Designing an antibody against a putative Fis-like DNA-binding protein

The target is a putative Fis-like DNA-binding protein from Chromatiaceae: MTSEAAPTTSEPPATGLAPDDHRHAAPLSQCVRAAVEAYLTNMAGHEIEDLYDLVMQEVERPLFELVLHHTQGNLSQAARLLGLTRNTLRKRLKAHGIDR

The starting antibody Fv, numbered sequentially along each chain: VH: QVQLTESGPGLVAPSQSLSITCTVSGFSLTNAAVHWVRQPPGKGLEWLVVILTNGKAHYNSALKSRLSISKDNSKSQVFLKMNSLQTDDTAMYYCARPRTQGYWGQGTTLTVSS VL: DIELTQSPATLSVTPGDSVSLSCRASQSVYSRLHWYQQKSHESPRLLIKYASRLLSGIPSRFSGSGSGTDFTLSINSVETEDFGMYFCQQVLESVRTFGGGTKLEIK

The two are predicted to dock like this:
């Protein structure tokens, strides 16, 4: 029953998505692994289609919300930070039901 | 060809327990989850429970205290039990395998009446 | 459990009309929503998987759209065999939920 410890100073340098070793949050990849593993277990025997889209949408929503907050609603700045065109970001936000 | 067939007692007195069997053919219970759904006369569909291939079950939260589900893989049978029946448990009871094309049994009617 | 609200409760139409049925979820189910048809005295029949995927053998006049919380089933040029009940079902979780249904009836 040990919780997954936050990364320590003995681990490889973070890729920029892992919390520093002074935090208690798990790396993003580890969170995704745990979530997908639990989902597959709780869906055993169901037909599961489009799992890629499900997982990516779960990641995208908080990513877009936080980046928009960081840029104070500036769509062009958010798009540059994300590496997307402004039109692409606008379409993705609409698909998620996110307003500025 | 996939088939599911429900069989049950038809008429049960209030406060008694229900036992209904779903017999499946054309697939193995180790390969697909099986659901139970009921429909009171003239009303909509109410999902009850699923039993997964790994034996784990998930229940409608409002009914969880009265429901149990089990299966016998070798007999291709799924068993639904419901305790403390009341008249509003009167319904058509279906078993279903929604995977792929969504196969449903023809249903079995339960009437709860004194 | 995730709540699904279908509207309207009843649609009265003449054959040949085109209709849209609404299903709204209490939280996002992404595209994990199925549509069922149920005719009088029959078991439910799956029409559409994952919001928009028409099953083999279902007439092309049926289509589905939407994602997140708002979903629509459309029937172009309703035929007499289309009258009956229509249910949406969320399939995001192993615990399923049905909407209350929309009755499509002849005017």
């Amino acid at each position: 029953m040990t919780s997954e410890a936050a990364p320590t100073t003995s681990e490889p340098p973070a890729t920029g998505l892992a919390p520093d070793d002074h935090r208690h949050a798990a790396p993003l990849s580890q969170c995704v692994r745990a979530a997908v593993e639990a989902y597959l277990t709780n869906m055993a025997g169901h037909e599961i289609e489009d799992l890629y889209d499900l997982v990516m949408q779960e990641v995208e929503r908080p990513l877009f919300e936080l980046v928009l907050h960081h840029t104070q609603g500036n769509l062009s700045q958010a798009a540059r930070l994300l590496g997307l065109t402004r039109n692409t970001l606008r379409k993705r936000l609409k698909a998620h039901g996110i307003d500025r | 060809q996939v088939q599911l067939t429900e069989s049950g007692p038809g008429l049960v007195a209030p406060s008694q327990s229900l036992s209904i069997t779903c017999t499946v053919s054309g697939f193995s219970l180790t390969n697909a989850a099986v659901h139970w759904v009921r429909q009171p006369p003239g009303k909509g569909l109410e999902w009850l429970v699923v039993i997964l291939t790994n034996g784990k079950a998930h229940y409608n939260s409002a009914l969880k205290s009265r429901l149990s589900i089990s299966k016998d893989n070798s007999k291709s049978q799924v068993f639904l039990k419901m305790n403390s029946l009341q008249t509003d448990d009167t319904a058509m009871y279906y078993c279903a395998r929604p995977r792929t094309q969504g196969y449903w049994g023809q249903g079995t009617t339960l009437t709860v009446s004194s | 459990d995730i709540e699904l609200t279908q509207s309207p409760a009843t649609l009265s139409v003449t054959p040949g009309d085109s209709v849209s049925l609404s299903c709204r979820a209490s939280q996002s189910v992404y595209s994990r929503l199925h549509w069922y048809q149920q005719k009088s005295h029959e078991s439910p029949r799956l029409l559409i998987k994952y919001a928009s995927r028409l099953l083999s053998g279902i007439p092309s006049r049926f289509s589905g759209s939407g994602s997140g919380t708002d979903f629509t089933l459309s029937i172009n040029s309703v035929e007499t065999e289309d009258f009956g009940m229509y249910f949406c079902q969320q399939v995001l979780e192993s615990v399923r939920t049905f909407g209350g249904g929309t009755k499509l009836e002849i005017k």

Every structure and binding outcome here is a computational prediction, not an experimental measurement.

Round 1. VH P98, in CDR-H3, has no stable target contact. VL Y30, in CDR-L1, lies against target L54, Q57 and E58, hydrogen-bonding to E58, and VL R96, in CDR-L3, hydrogen-bonds to target H46. With VH P98T, VL Y30H and VL R96F, does the antibody retain less affinity? No, it is predicted to hold more, and becomes the baseline. H30 adds a hydrogen bond to target Q57, while F96 rests against target H46 and T98 grazes it. VH H35 now hydrogen-bonds to H46. A snugger setting for that histidine may help, though no single change can take the credit.

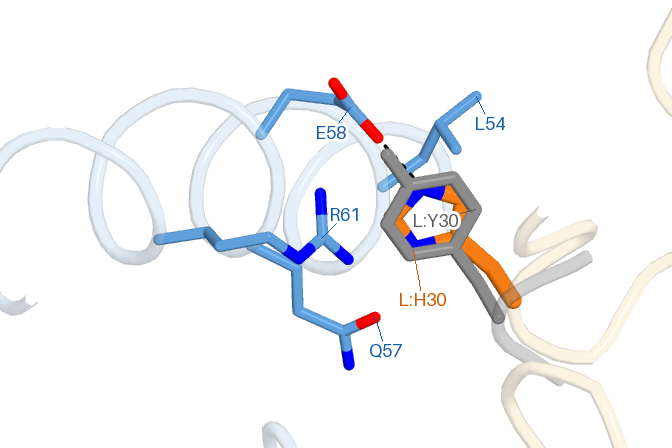
VL Y30H beside target L54, Q57, E58 and R61, with the old side chain gray, the new one orange and target residues blue. Throughout, dashed lines are the polar contacts of just the one model drawn; the text counts only contacts that most of the models share.

Round 2. In CDR-H2, VH T53 contacts target A44 and G45, and VH N54 hydrogen-bonds to the target T41 backbone. In CDR-L2, VL Y50 bonds to the target E47 backbone and lies against E49. How do VH T53N, VH N54R and VL Y50N affect the favourability of binding? In the prediction it drops sharply, so the baseline stays. No reliable bound structure emerges, leaving the cause unclear.

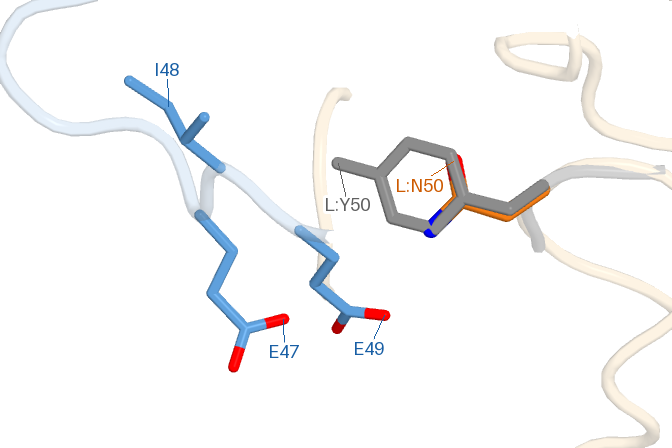
VL Y50N, overlaid on the earlier pose, near target E47, I48 and E49.

Round 3. VH R99, in CDR-H3, leans on target E47. Does VH R99P reduce affinity? No, predicted affinity is about level, and the baseline is kept. The proline touches target H46, while VH Q101 gains a hydrogen bond to E47. Despite the acid beside it, the arginine's charge seems dispensable.

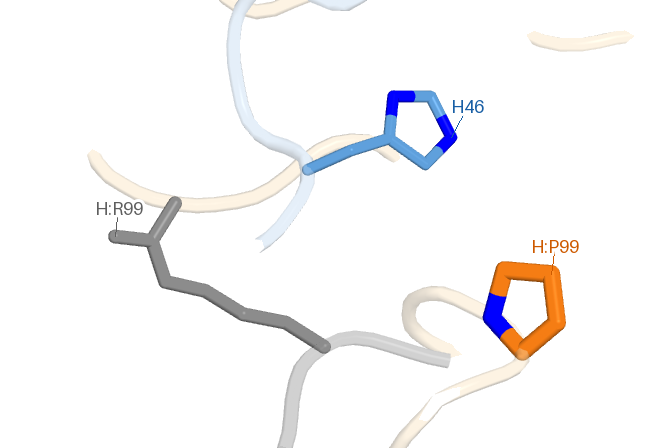
VH R99P near target H46, with the old binder overlaid on the new pose.

Round 4. VH V50 grazes target H46, VH L52 in CDR-H2 sits against target N42 and A44, and VL Y50 meets target E47 and E49. Do VH V50M, VH L52K and VL Y50I together clear the bar set by the baseline? No, predicted binding falls far short, and they are dropped. The model finds no convincing placement. Lysine may be costly in a close-packed spot, and isoleucine lacks tyrosine's hydroxyl, but neither explanation is tested alone.

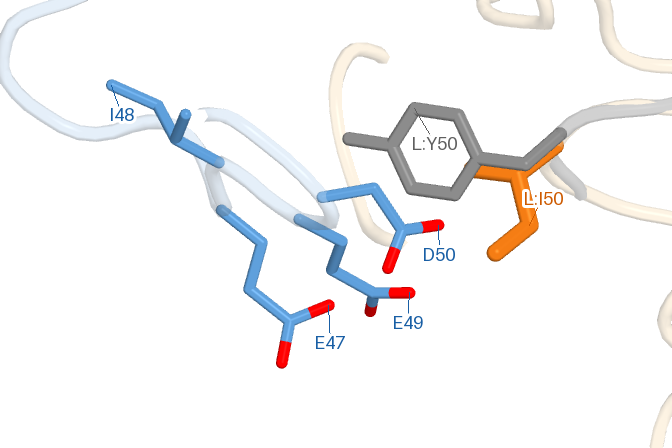
VL Y50I, overlaid on the earlier pose, near target E47 to D50.

Round 5. VL K49, a framework residue, forms salt bridges with target E47 and E49. Is there any binding penalty from VL K49Y? Yes, a large predicted one, and lysine stays. The variant has no dependable bound structure. Tyrosine is bulky and neutral, so this position probably needs a flexible, positive side chain to meet the acidic loop.

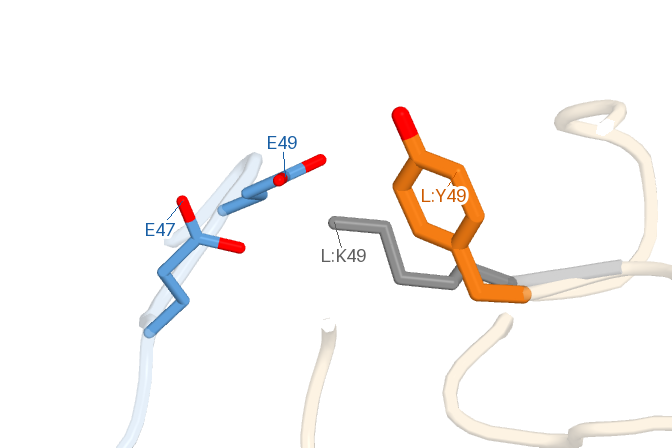
VL K49Y, overlaid on the earlier pose, near target E47 and E49.

Round 6. VH H35, in CDR-H1, touches and hydrogen-bonds to target H46. Does the VH H35E variant retain less affinity than the baseline? No, its computed affinity is higher, making it the new baseline. The glutamate still touches H46 but loses the hydrogen bond, while VH H58 and VL E93 gain bonds to target N42. An acid could complement a partly protonated histidine, though no salt bridge appears, so the benefit may be indirect.

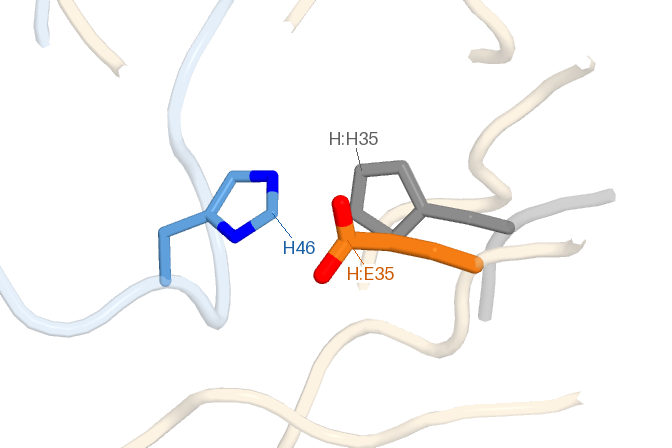
VH H35E beside target H46.

Round 7. VH R99 leans on target E47. VL R32, in CDR-L1, bonds to the backbone of target E49 and D50 and touches L54, while VL R53, in CDR-L2, forms salt bridges with both acids. What do VH R99S, VL R32L and VL R53N do to the favourability of binding? It falls steeply in the model, and the baseline stands. S99 bonds to the target E47 backbone and L32 meets target Y39 and L54, but N53 loses contact. Since VH R99 proved replaceable, losing the VL arginines' hold on E49 and D50 is the likelier cause.

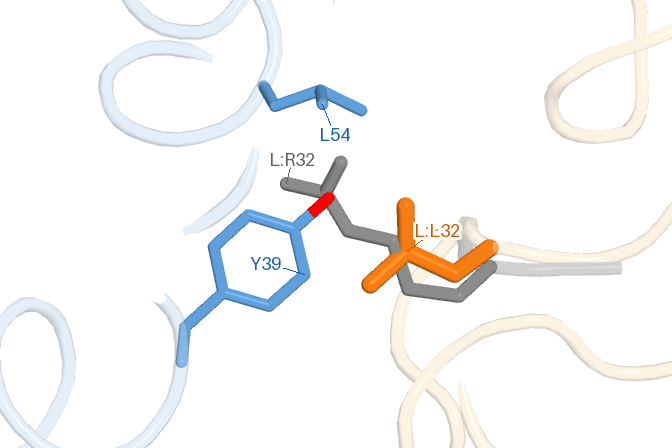
VL R32L near target Y39 and L54, with the old binder overlaid on the new pose.

Round 8. VH T53 lies against target A44 and G45, pairing backbones with A44 and hydrogen-bonding to the G45 backbone. Does VH T53I reduce affinity? Yes, predicted affinity is lower, so threonine is kept. Isoleucine preserves the packing and backbone pairing but loses the bond to G45. Both residues are beta-branched, which suggests that threonine's hydroxyl or smaller size matters.

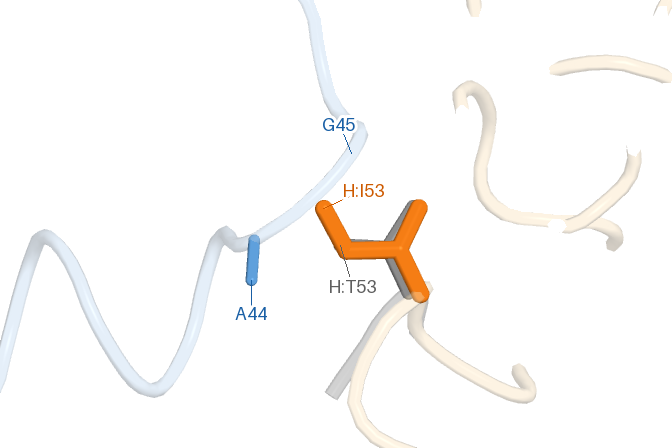
VH T53I beside target A44 and G45.

Round 9. VH H58, in CDR-H2, touches target N42 and bonds to its backbone. VL R32 and VL Y50 bond to the backbone of the target's acidic loop. Can a variant with VH H58K, VL R32Y and VL Y50H at least match the baseline? No, it is predicted to bind far more weakly and is set aside. With no trustworthy placement, the cause is uncertain, though disturbing three backbone-binding residues at once is a plausible one.

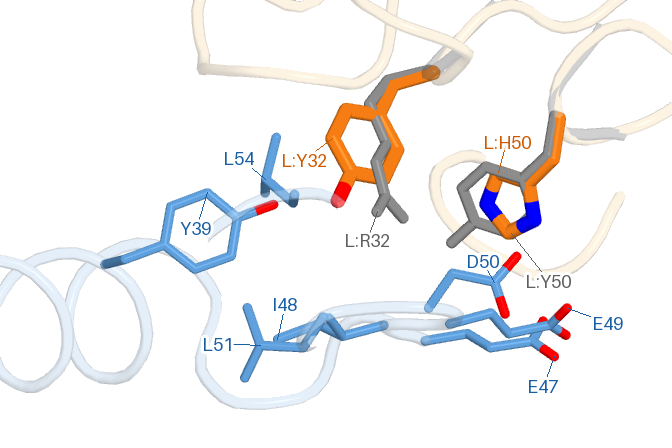
VL R32Y and Y50H, overlaid on the earlier pose, near target Y39, E47 to L51, and L54.

Round 10. VH L52 nestles against target N42 and A44. Does VH L52T carry a binding penalty? Yes, the computed penalty is severe, and leucine stays. No reliable complex is modelled. Threonine is shorter and more polar, so it probably cannot fill the space that leucine occupies.

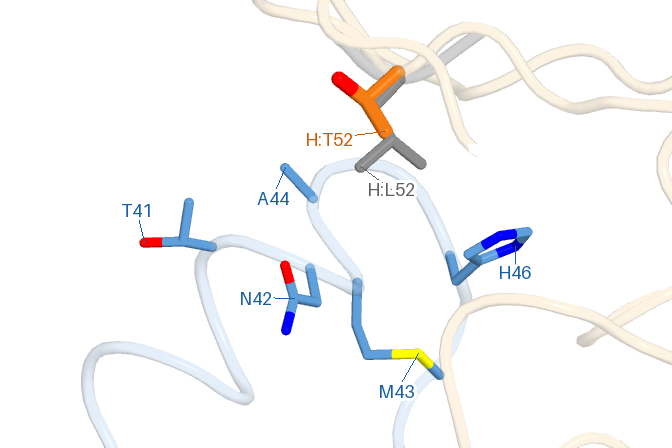
VH L52T, overlaid on the earlier pose, near target T41 to A44 and H46.

Round 11. VH R99 touches target E47, VH T100 bonds to it through its own backbone, and VL K49 forms salt bridges with target E47 and E49. With VH R99G, VH T100Q and VL K49R, is less affinity retained? No, more is predicted, and this becomes the baseline. G99 makes no lasting contact, but Q100 lies against E47 and hydrogen-bonds to E49. R49 keeps the E49 salt bridge, and VL Y50 now bonds to that residue's backbone. Gathering polar partners around E49 may explain the gain, which belongs to the set as a whole.

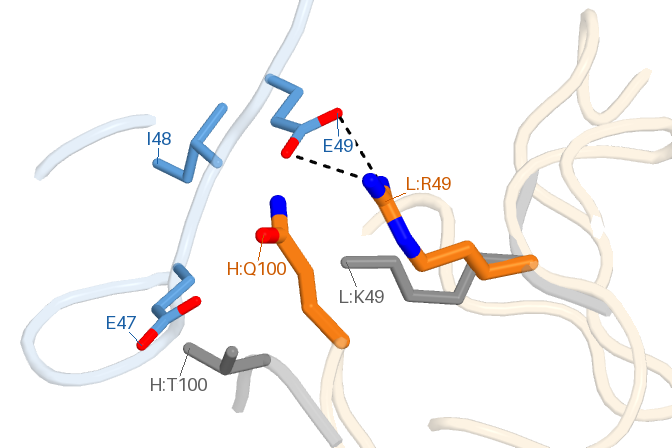
VH T100Q and VL K49R near target E47, I48 and E49, with the old binder overlaid on the new pose.

Round 12. VH H58 holds target N42, VL Y50 holds target E49, and VL R53 pairs with target E49 and D50. How does the favourability of binding respond to VH H58S, VL Y50S and VL R53P? It is predicted to plunge, so the baseline remains. None of the new residues keeps a stable contact. They are probably too short to reach the target, and proline offers the acids no charge.

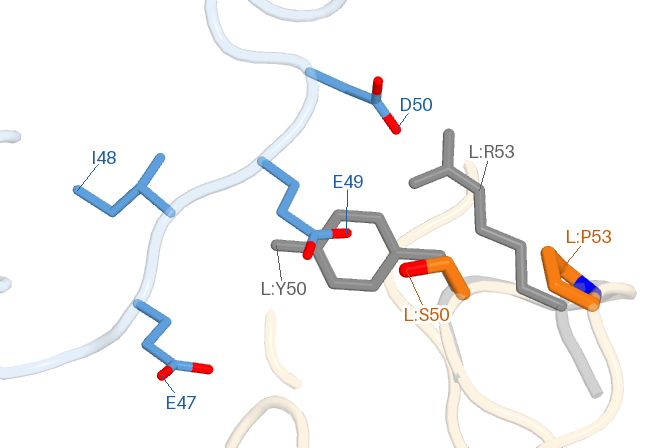
VL Y50S and R53P near target E47 to D50.

Round 13. VH N54 bonds to the target T41 backbone and touches A44, and VL R53 pairs with target E49 and D50. VL E93, in CDR-L3, touches target Y39 and N42, hydrogen-bonding to N42. Do VH N54T, VL R53H and VL E93Y reduce affinity? Yes, greatly, according to the model, and all are discarded. T54 only brushes target A44, H53 only brushes D50, and Y93 keeps just Y39. Lost polar links at all three sites probably add up.

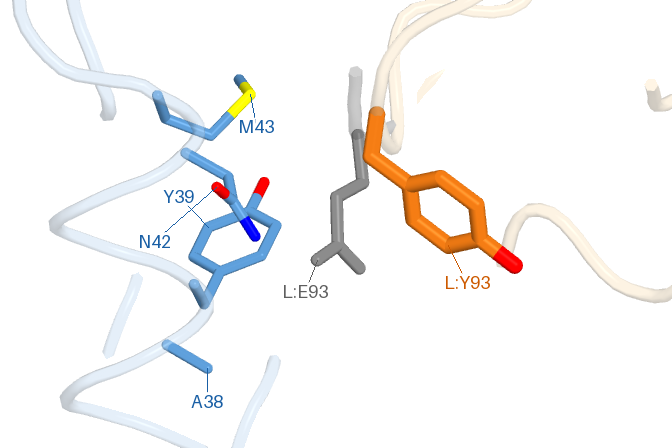
VL E93Y near target A38, Y39, N42 and M43.

Round 14. VH T53 grips target A44 and G45, VL S94 in CDR-L3 skims target N42 and M43, and VL F96 rests on target M43 and H46. Suppose you need a binder as good as the baseline: do VH T53V, VL S94L and VL F96Y deliver? No, predicted binding falls well below it, and none is kept. No credible complex emerges to show why. Valine lacks threonine's hydroxyl, echoing round 8, but the larger VL residues might also crowd the target.

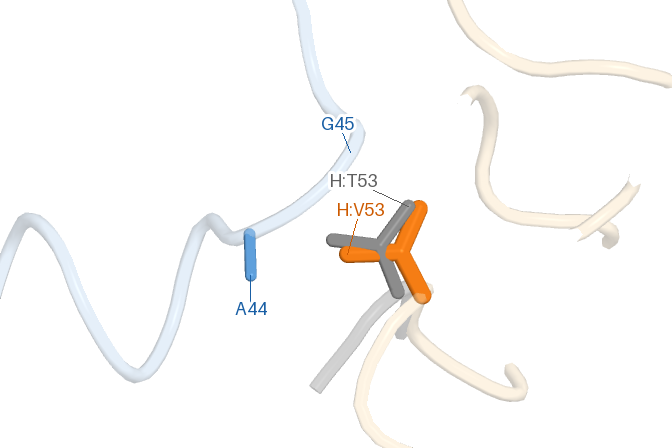
VH T53V beside target A44 and G45.

Round 15. VH A33, in CDR-H1, pairs backbones with target G45 and also touches H46. VH K56, in CDR-H2, hydrogen-bonds to target N42, and VL R32 contacts target E49, D50 and L54. Any penalty from VH A33Y, VH K56Y and VL R32K? Yes, a heavy one is predicted, leaving the baseline in place. Y33 loses the backbone pairing, as does VH T53 with target A44. Y56 touches target T41 instead of N42, and K32 keeps only the E49 backbone bond. Tyrosine's bulk at 33 may push the loop away, and lysine seems an incomplete substitute for arginine.

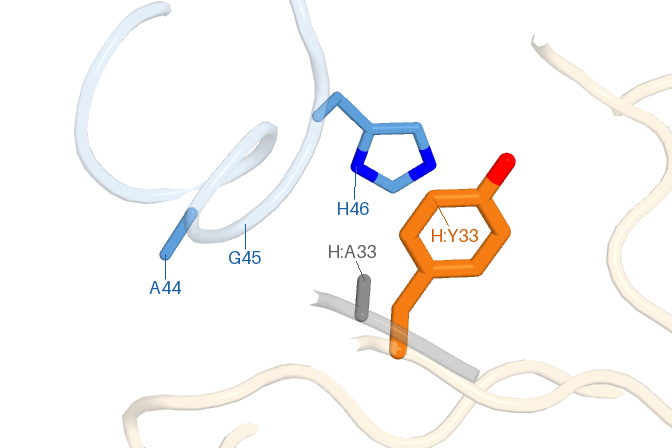
VH A33Y beside target A44, G45 and H46.

Round 16. VH L52 touches target N42 and A44, VL S28 in CDR-L1 has no regular contact, and VL E93 meets target Y39 and N42. Do VH L52V, VL S28N and VL E93Y leave less affinity than the baseline has? Yes, the predicted affinity is lower, and they are not adopted. V52 and Y93 both lose target N42, while N28 merely grazes target R61. VH T53 and N54 also lose bonds to the target backbone, hinting that the shorter valine supports CDR-H2 less well, although it is not tested alone.

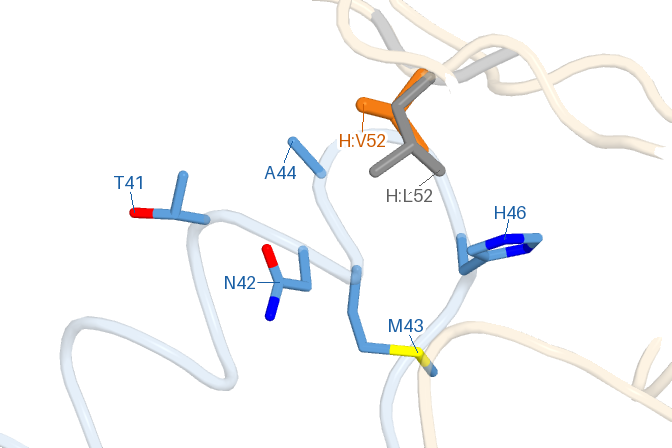
VH L52V near target T41 to A44 and H46.

The best design overall comes from round 11 and carries VH H35E, P98T, R99G and T100Q with VL Y30H, K49R and R96F. It is predicted to bind far better than the start, with moderate confidence in the modelled interface.

Its sequence is: VH: QVQLTESGPGLVAPSQSLSITCTVSGFSLTNAAVEWVRQPPGKGLEWLVVILTNGKAHYNSALKSRLSISKDNSKSQVFLKMNSLQTDDTAMYYCARTGQQGYWGQGTTLTVSS VL: DIELTQSPATLSVTPGDSVSLSCRASQSVHSRLHWYQQKSHESPRLLIRYASRLLSGIPSRFSGSGSGTDFTLSINSVETEDFGMYFCQQVLESVFTFGGGTKLEIK

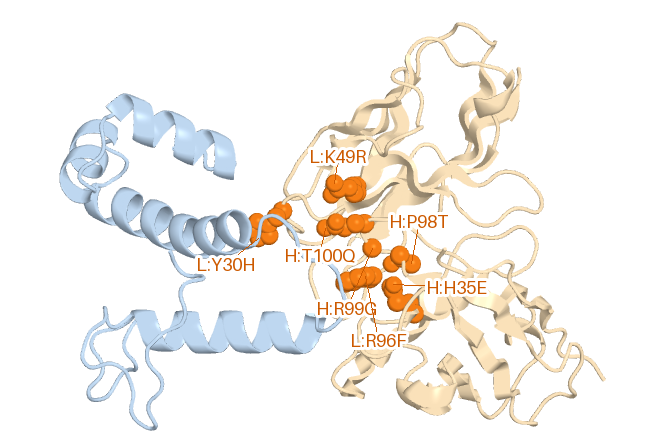
The final complex, with the target pale blue, the binder pale orange and side chains that differ from the start as orange spheres.

The predictions favor a binder that follows the target's loop from A44 to D50 and holds the helices on either side. Along target T41 to G45, they favor a small A33, a full-length hydrophobic L52 and a hydroxyl-bearing T53 in VH, with VH N54, K56 and H58 and VL E93 supplying hydrogen bonds. Target H46 is suited by VH E35 and the aromatic VL F96, and the Q57 and E58 patch by the polar ring of VL H30. Target E47, E49 and D50 call for long, positive side chains at VL 32, 49 and 53, supported by VL Y50 and VH Q100, whereas VH 99 needs no charge.

The clearest things to avoid, each tested alone, are tyrosine at VL 49, threonine at VH 52 and isoleucine at VH 53. On the less certain evidence of combined changes, the predictions also discourage bulk at VH 33 and replacing VL R32, Y50, R53 or E93.